# Fitting an antibody to a charged site on a NifU domain

How does a binder grip a surface where opposite charges sit side by side? This site on the NIF system FeS cluster assembly NifU N-terminal domain-containing protein from Acidobacteriota offers three arginines and a glutamate on strands, with two aspartates and a few hydrophobic residues in loops. A side chain that attracts one of them may repel its neighbour.

Target sequence: MYSPQLLDHFQNPRNAGEVLNPDASVQIENPACGDILKLSIRISDDRIAEIRFLAKGCVPAMACASLLTELLLGRTVEDAHKLRREELVLKIGGLPEASVHASHLALDAWIALQKEFKT

Starting antibody Fv: VH: QVQLVQSGAEVKKPGSSVKVSCKASGGDFSRHSTHWVRQAPGQGLEWIGRIDPKRDTANYNQKFKGRATITADKSTSTAYMELSSLRSEDTAVYYCARADDPVADLFAYWGQGTLVTVSS VL: QIQLTQSPSSLSASVGDRVTITCSASSSVSNIYWYQQKPGKAPKAWIYYTNRLYSGVPSRFSGSGSGTDYTLTISSLQPEDFATYYCQQTSGLPYTFGGGTKVEIK

Co-folded model of the target and the binder:
């Protein structure tokens, strides 16, 4: 059973789309299921000014991506670096075992994105 | 509480230059870009550019490239905007502005404005 | 550069009226910010990230929109709301403002 928080993020995604003129963007695929997550970001004064996602995949994958962007928006890069998968799982209201891959895809995309805008 | 205090009004002749200062108090000057925005009498707002004092880098509206120079002095927490080759259409109130944590690029703090009058 | 066109440029309204101001971008933007300005004063931050109210802004104000089309709405106009409102984009350099909408008392 999906949590109310997960269903809300799926039905009302936050920050869907692509950032115009991004500082970085990445696309990550889970080769086992074919889920795809694209993230794009703009940084201003060491703070996440814009972050957006496009996702193709299951309900949990889209929901985790949505929550990820909501948690990151407005944070300093330093604070955003501290985000852990366990926080994402907690704030989405938990994930069924079959859906755990969605939290890994979201965090993997975020980790990859950080490597692209390091300065 | 963050405050931005600008230098006083100036009257200039065409072809001259003006340098407006913006002294910040309260908050962390180095963590935020200082932006410059002008407003001609009875007109709207126009972004001139910004200075990132941590990286000592500036971005400019292309309209002012070659005429505007924006700098910062971290030791005095002061930003400067210099506009050269002044024309009558440069007559405006010049504002400095700064973002508020935690919202990037939102101009939450504004200086009182500096009237620059360019007349022959 | 991304141009913002505000409509109307001015309006007259009575206390209690519902007022809607539009901001149209020449190309897609991620968000619109709004500022309130009264004569002789610097602008004040009002709405950010399209629909979030800045600290101290009354709940009768709201913002909405996406892509190129954005609005600011005042559900029941009050005497202190007579001002000029400016939209702003920060999605591309240079940052740009709309031309402003002056809201006047009828």
């Amino acid at each position: 059973m999906y949590s109310p928080q997960l269903l809300d993020h799926f039905q009302n995604p936050r920050n869907a789309g692509e950032v115009l003129n991004p500082d970085a963007s990445v696309q990550i695929e889970n080769p086992a299921c074919g889920d795809i997550l694209k993230l794009s970001i703009r940084i201003s004064d060491d703070r996440i000014a814009e972050i957006r996602f496009l996702a193709k995949g299951c309900v949990p994958a889209m929901a985790c991506a949505s929550l990820l962007t909501e948690l990151l928006l407005g944070r300093t890069v330093e604070d955003a670096h501290k985000l852990r998968r366990e926080e994402l799982v907690l704030k989405i209201g938990g994930l069924p075992e079959a859906s755990v891959h969605a939290s890994h895809l979201a965090l993997d995309a975020w980790i990859a994105l950080q490597k692209e805008f390091k300065t | 509480q963050v405050q931005l205090v600008q230098s006083g009004a100036e009257v200039k002749k065409p072809g001259s230059s003006v340098k407006v200062s913006c002294k910040a108090s309260g908050g962390d000057f180095s963590r935020h870009s200082t932006h410059w925005v002008r407003q001609a009498p009875g007109q709207g707002l126009e972004w001139i550019g910004r200075i990132d004092p941590k990286r000592d880098t500036a971005n400019y509206n292309q309209k002012f490239k070659g005429r505007a120079t924006i700098t910062a002095d971290k030791s005095t927490s002061t930003a400067y905007m210099e506009l050269s080759s002044l024309r009558s259409e440069d007559t405006a109130v010049y504002y400095c502005a700064r973002a508020d944590d935690p919202v990037a690029d939102l101009f939450a703090y504004w200086g009182q404005g500096t009237l620059v009058t360019v007349s022959s | 550069q991304i141009q913002l066109t505000q409509s109307p440029s001015s309006l007259s309204a009575s206390v209690g009226d519902r007022v809607t101001i539009t901001c149209s971008a020449s190309s897609s933007v991620s968000n619109i910010y709004w500022y309130q300005q009264k004569p002789g004063k610097a602008p004040k931050a009002w709405i950010y990230y399209t629909n979030r109210l800045y600290s101290g802004v009354p709940s009768r104000f709201s913002g909405s929109g996406s892509g190129t089309d954005y609005t600011l709405t005042i559900s029941s106009l009050q005497p202190e709301d007579f001002a000029t409102y400016y939209c702003q984009q920060t999605s591309g350099l240079p940052y740009t403002f709309g031309g402003g909408t002056k809201v006047e008392i009828k």

The structures and the effect of each substitution are inferred by computation, not measured. Binder residues are labelled HC (heavy chain) or LC (light chain), and unlabelled residues are the target's. Numbering runs sequentially along each chain, without an antibody scheme. Each mutant is made from, and compared with, the best design so far, called the parent.

## 1. LC position 31

LC Asn31, in CDR-L1, only grazes the target's Arg52. Is glutamate in its place a neutral change for binding?

Prediction: No, it is highly detrimental, and the parent stays. The mutant cannot be placed reliably on the target. Although glutamate could pair with Arg52, it may be repelled by nearby Glu50.

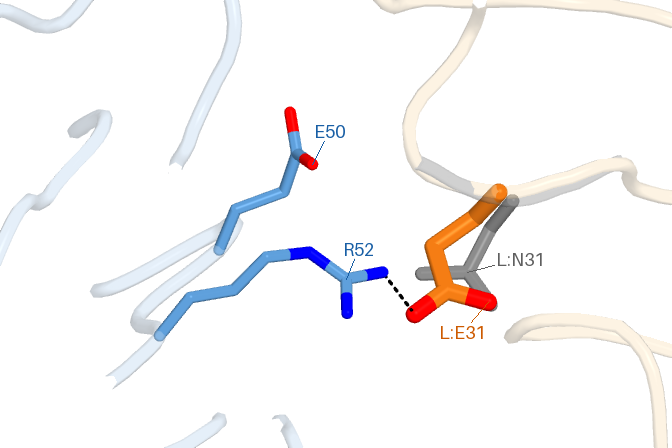
Glutamate (orange) in place of LC Asn31 (gray), with the target's Glu50 and Arg52 in blue. Here and below, any dashes link polar atoms that lie close in one sampled model; the description keeps to bonds found in a majority of the models.

## 2. HC position 103

HC Val103, in CDR-H3, has no consistent contact with the target. True or false: tyrosine in its place would boost affinity.

Prediction: False; modelled affinity goes down, so valine remains. Tyrosine finds no lasting partner either, and the contacts do not explain the loss.

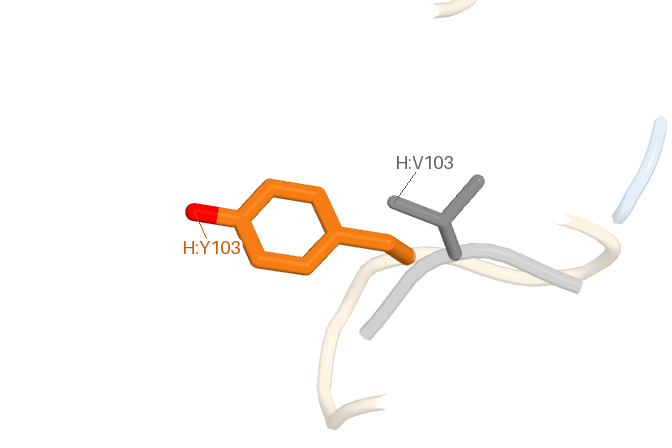
Tyrosine in place of HC Val103, with no target residue near enough to draw.

## 3. HC position 50

HC Arg50, in CDR-H2, brushes the target's Ser44. Does the mutant with serine in its place gain or lose affinity?

Prediction: It is expected to lose a great deal, and arginine is kept. No dependable complex emerges. So faint a contact hardly accounts for this, though arginine's charge may help the binder approach the target's acidic loop.

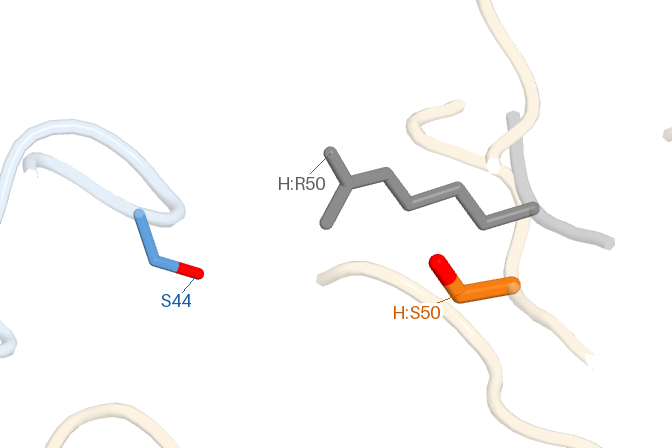
Serine in place of HC Arg50, beside the target's Ser44.

## 4. HC position 33

HC Ser33, in CDR-H1, hydrogen-bonds to the target's Asp45 through both backbone and side chain. Would lysine in its place be a step backward?

Prediction: Yes, computed binding worsens sharply, and serine stays. The bound arrangement becomes uncertain. Lysine has a suitable charge for aspartate, but is probably too long for a spot where the backbone already meets the target.

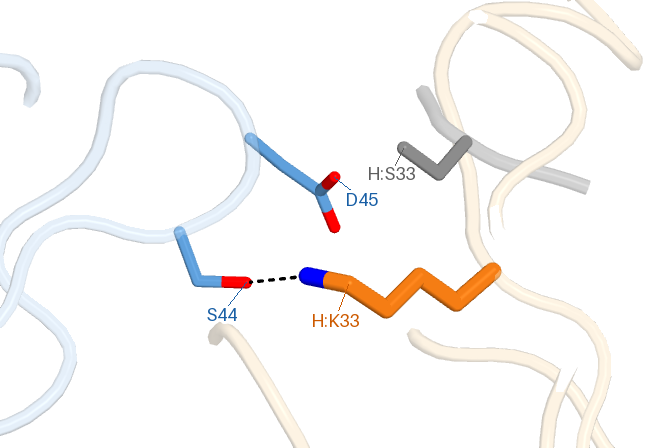
Lysine in place of HC Ser33, with the target's Ser44 and Asp45.

## 5. HC position 101

HC Asp101, in CDR-H3, lies against the target's Arg47 and forms a salt bridge with it. With phenylalanine in its place, how well does the antibody bind?

Prediction: Probably far less well, so the parent stands. The mutant has no trustworthy docked structure. Phenylalanine cannot form the salt bridge, and its ring may crowd this polar spot; either could contribute.

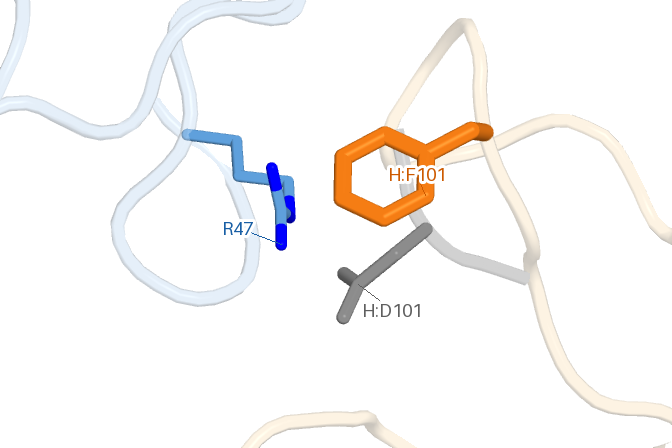
Phenylalanine in place of HC Asp101, beside the target's Arg47.

## 6. HC position 108

HC Ala108, in CDR-H3, makes no regular contact with the target. Is the mutant with serine in its place a stronger or weaker binder than the parent?

Prediction: Much weaker as modelled, and alanine is retained. Serine does not engage the target either, but a hydrogen bond between LC Thr90 and Arg42 disappears. The effect seems indirect, perhaps a disturbance at the base of the loop.

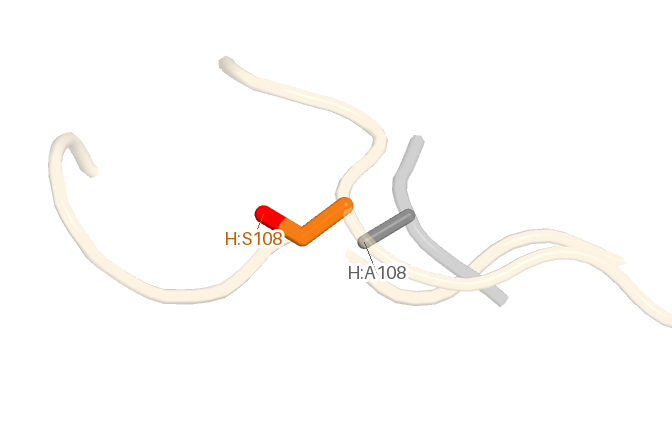
Serine in place of HC Ala108, with no target residue close enough to show.

## 7. LC position 91

LC Ser91, in CDR-L3, rests against the target's Leu20. Is lysine in its place neutral as far as binding goes?

Prediction: No, it is very damaging, and the substitution is dropped. No clear binding mode is found. A long, positive side chain may fit poorly beside Leu20 and be repelled by Arg42.

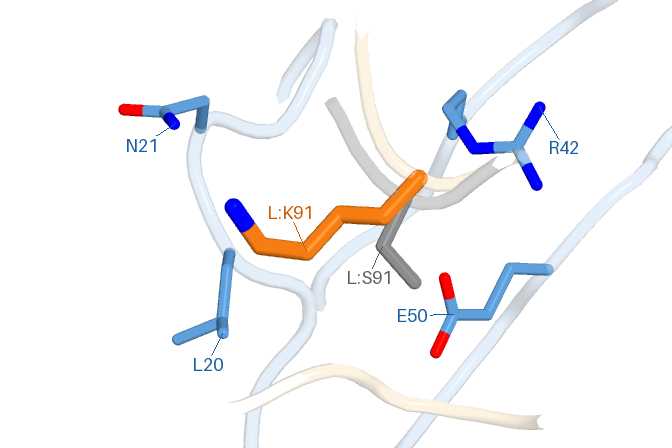
Lysine in place of LC Ser91, with the target's Leu20, Asn21, Arg42 and Glu50.

## 8. LC position 49

LC Tyr49, in CDR-L2, sits against the target's Leu73. True or false: tryptophan in its place would raise affinity.

Prediction: True, computed affinity goes up, and this mutant becomes the parent. Tryptophan keeps the Leu73 contact, and its broader ring plausibly covers the leucine better.

The surroundings shift too. HC Pro102 now meets Gly74, and HC Ala104 moves from Ala49 to Ser44. HC Asp105 loses its hydrogen bond to Ser44 and nears the like-charged Glu50, while LC Thr90 loses its backbone bond to Arg42. The gain may therefore reflect more than the ring alone.

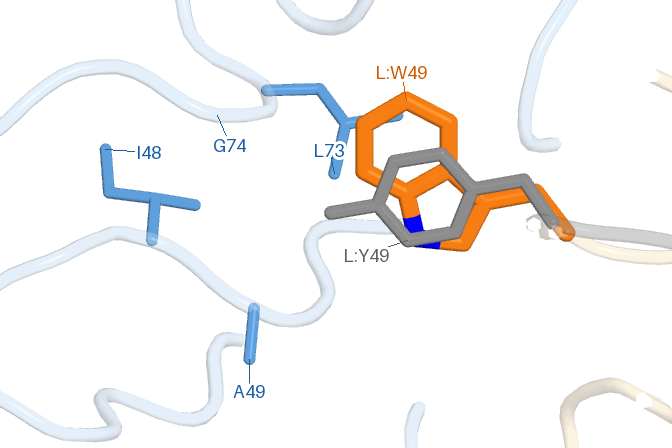
Tryptophan in place of LC Tyr49, with the target's Ile48, Ala49, Leu73 and Gly74.

## 9. LC position 30

LC Ser30, in CDR-L1, hydrogen-bonds to the target's Glu50 and, through its backbone, to Arg52. Say whether the mutant with threonine in its place gains or loses affinity.

Prediction: It gains modelled affinity, so threonine is carried forward with LC Trp49. It keeps the backbone bond to Arg52, turns its hydroxyl to the backbone of Leu20, and presses against Glu50 and Arg52. The extra methyl group probably adds packing without sacrificing hydrogen bonding. Elsewhere, LC Trp49 reaches Gly74 and LC Thr90 gains backbone and side-chain bonds to Arg42, while LC Ser28 leaves Leu20.

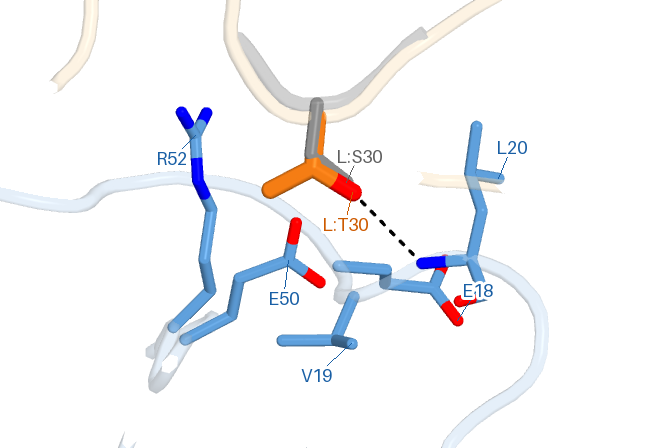
Threonine in place of LC Ser30, among target residues including Leu20, Glu50 and Arg52.

## 10. HC position 105

HC Asp105, in CDR-H3, forms a salt bridge with the target's Arg42 but lies near the negative Glu50. Would tryptophan in its place set the binder back?

Prediction: Yes, expected binding is far worse, and aspartate stays. The complex is no longer well defined. Losing the salt bridge and adding bulk probably outweigh any relief from repulsion.

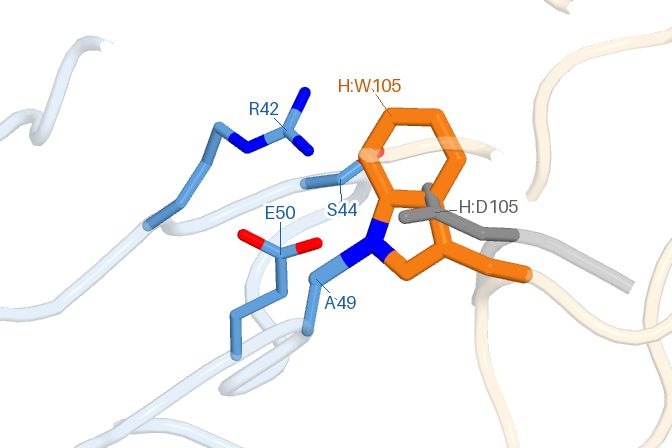
Tryptophan in place of HC Asp105, with the target's Arg42, Ser44, Ala49 and Glu50.

## 11. HC position 33

HC Ser33 still holds the target's Asp45 by two hydrogen bonds. How well does the antibody bind with glycine in its place?

Prediction: Probably much less well, leaving the parent unchanged. The backbone bond survives but the side-chain bond is gone, and a new salt bridge from HC Arg50 to Asp45 does not compensate. Together with the lysine result, this suggests that the position needs both small size and a hydroxyl.

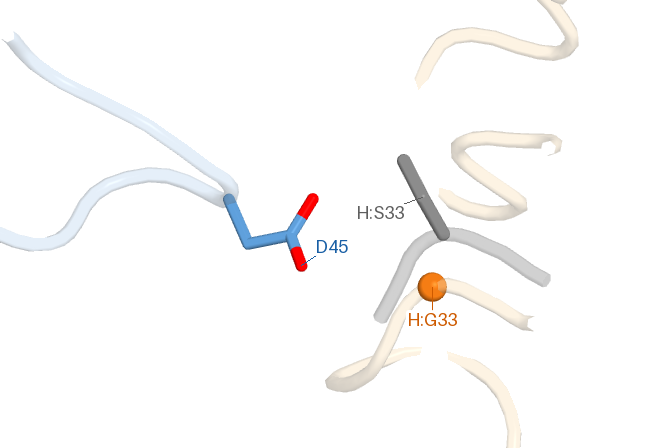
Glycine in place of HC Ser33, beside the target's Asp45.

## 12. HC position 33 with LC positions 30 and 95

This mutant has glycine in place of HC Ser33, valine in place of LC Thr30 and arginine in place of LC Tyr95. In the parent, the serine bonds to Asp45, the threonine engages Leu20, Glu50 and Arg52, and the tyrosine, in CDR-L3, just reaches Arg42. Is the mutant a stronger or weaker binder?

Prediction: Far weaker as computed, and none of the three is kept. Its position on the target is unresolved. The glycine was harmful alone and may suffice to explain this. Valine lacks threonine's hydroxyl and arginine could repel Arg42, but neither effect is isolated.

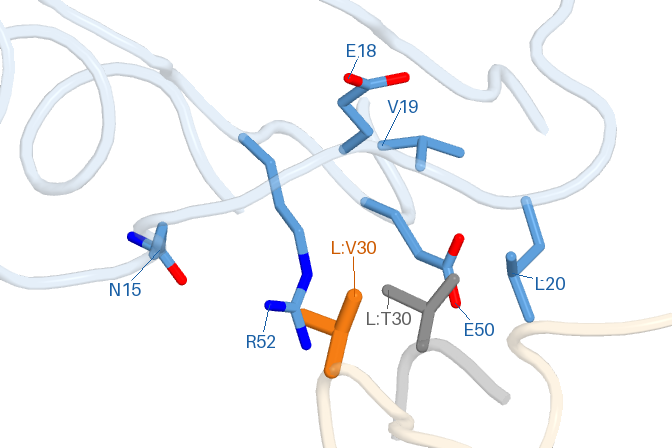
Valine in place of LC Thr30, among target residues including Leu20, Glu50 and Arg52.

## 13. LC position 49

LC Trp49 covers the target's Leu73 and Gly74. Is threonine in its place a neutral change for binding?

Prediction: No, it is strongly detrimental, so tryptophan remains. The mutant yields no reliable complex. Threonine is probably too short to cover a patch that tyrosine reaches and tryptophan appears to suit better.

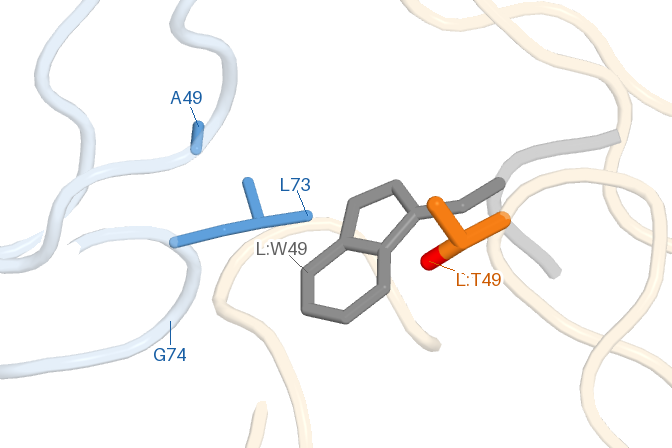
Threonine in place of LC Trp49, with the target's Ala49, Leu73 and Gly74.

## 14. HC position 102 with LC positions 31 and 95

Consider serine in place of HC Pro102, phenylalanine in place of LC Asn31 and tryptophan in place of LC Tyr95. The proline, in CDR-H3, lies against Gly74, while the asparagine and tyrosine only skim Arg52 and Arg42, respectively. True or false: together these substitutions would boost affinity.

Prediction: True, modelled affinity rises, and all three enter the parent. LC Phe31 settles against Glu50 and Leu73, HC Ser102 lightly touches Arg47 and Gly74, and LC Trp95 has no persistent target contact. HC Asp101 trades its salt bridge and packing with Arg47 for a backbone hydrogen bond, and HC Ala104 returns from Ser44 to Ala49.

An uncharged ring at LC position 31 could add packing without the repulsion suspected for glutamate. Since the substitutions arrive together, however, none can be given the credit.

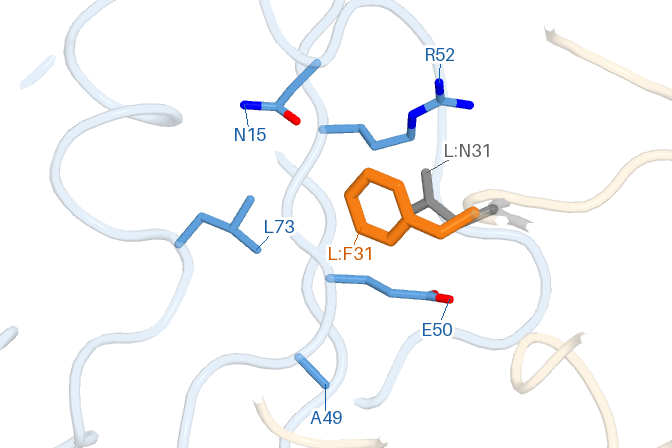
Phenylalanine in place of LC Asn31, among target residues including Glu50, Arg52 and Leu73.

## 15. HC position 55

HC Arg55, in CDR-H2, forms a salt bridge with the target's Asp46. With tyrosine in its place, is affinity gained or lost?

Prediction: A large loss is expected, and arginine stays. No convincing bound structure results. Neutral tyrosine cannot supply the charge pairing that this acidic loop seems to favor.

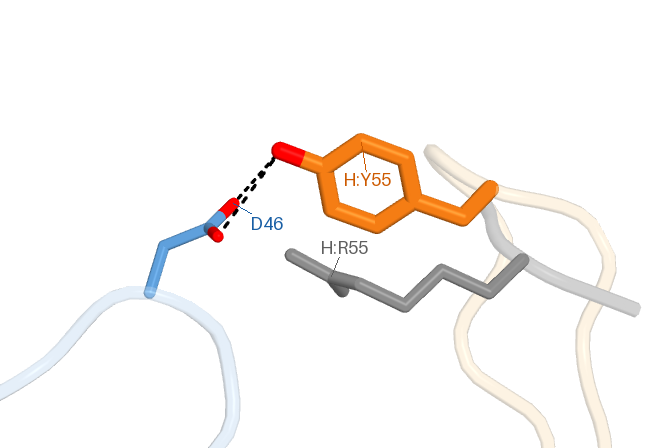
Tyrosine in place of HC Arg55, beside the target's Asp46.

## What this target wants from a binder

The best design is mutant 14, which has a confidently modelled interface and is predicted to bind far better than the start. It carries HC Ser102, LC Thr30, LC Phe31, LC Trp49 and LC Trp95.

Final sequence: VH: QVQLVQSGAEVKKPGSSVKVSCKASGGDFSRHSTHWVRQAPGQGLEWIGRIDPKRDTANYNQKFKGRATITADKSTSTAYMELSSLRSEDTAVYYCARADDSVADLFAYWGQGTLVTVSS VL: QIQLTQSPSSLSASVGDRVTITCSASSSVTFIYWYQQKPGKAPKAWIYWTNRLYSGVPSRFSGSGSGTDYTLTISSLQPEDFATYYCQQTSGLPWTFGGGTKVEIK

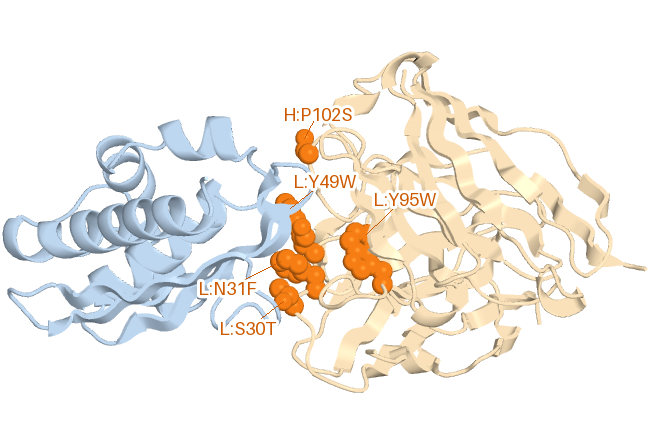
The whole final complex, with the target pale blue, the binder pale orange and the side chains that differ from the start as orange spheres.

On the heavy chain, the predictions favor closely matched polar partners: a small hydroxyl at HC Ser33 for Asp45, a positive HC Arg55 for Asp46, and a negative HC Asp105 for Arg42. HC Lys54 also pairs with Asp46, though it is never varied. Beside Arg47, HC Asp101 is preferred to phenylalanine, even though the best design does without its salt bridge.

On the light chain, they favor added packing that preserves hydrogen bonding. LC Trp49 lays a large aromatic ring over Leu73 and Gly74, LC Thr30 brings a hydroxyl and a methyl to Glu50 and Arg52, and the small, polar LC Thr90 and LC Ser91 bond to Arg42, Asn21 and Glu50 between them. LC Phe31 is supported only in company with HC Ser102 and LC Trp95.

The predictions argue against replacing charged contacts with aromatics, putting lysine at the small interface serines, stripping the hydroxyl from HC Ser33, shrinking LC Trp49, or placing an acid at LC position 31. They also favor keeping HC Arg50, HC Val103 and HC Ala108: a residue that makes little contact with the target is not necessarily free to change.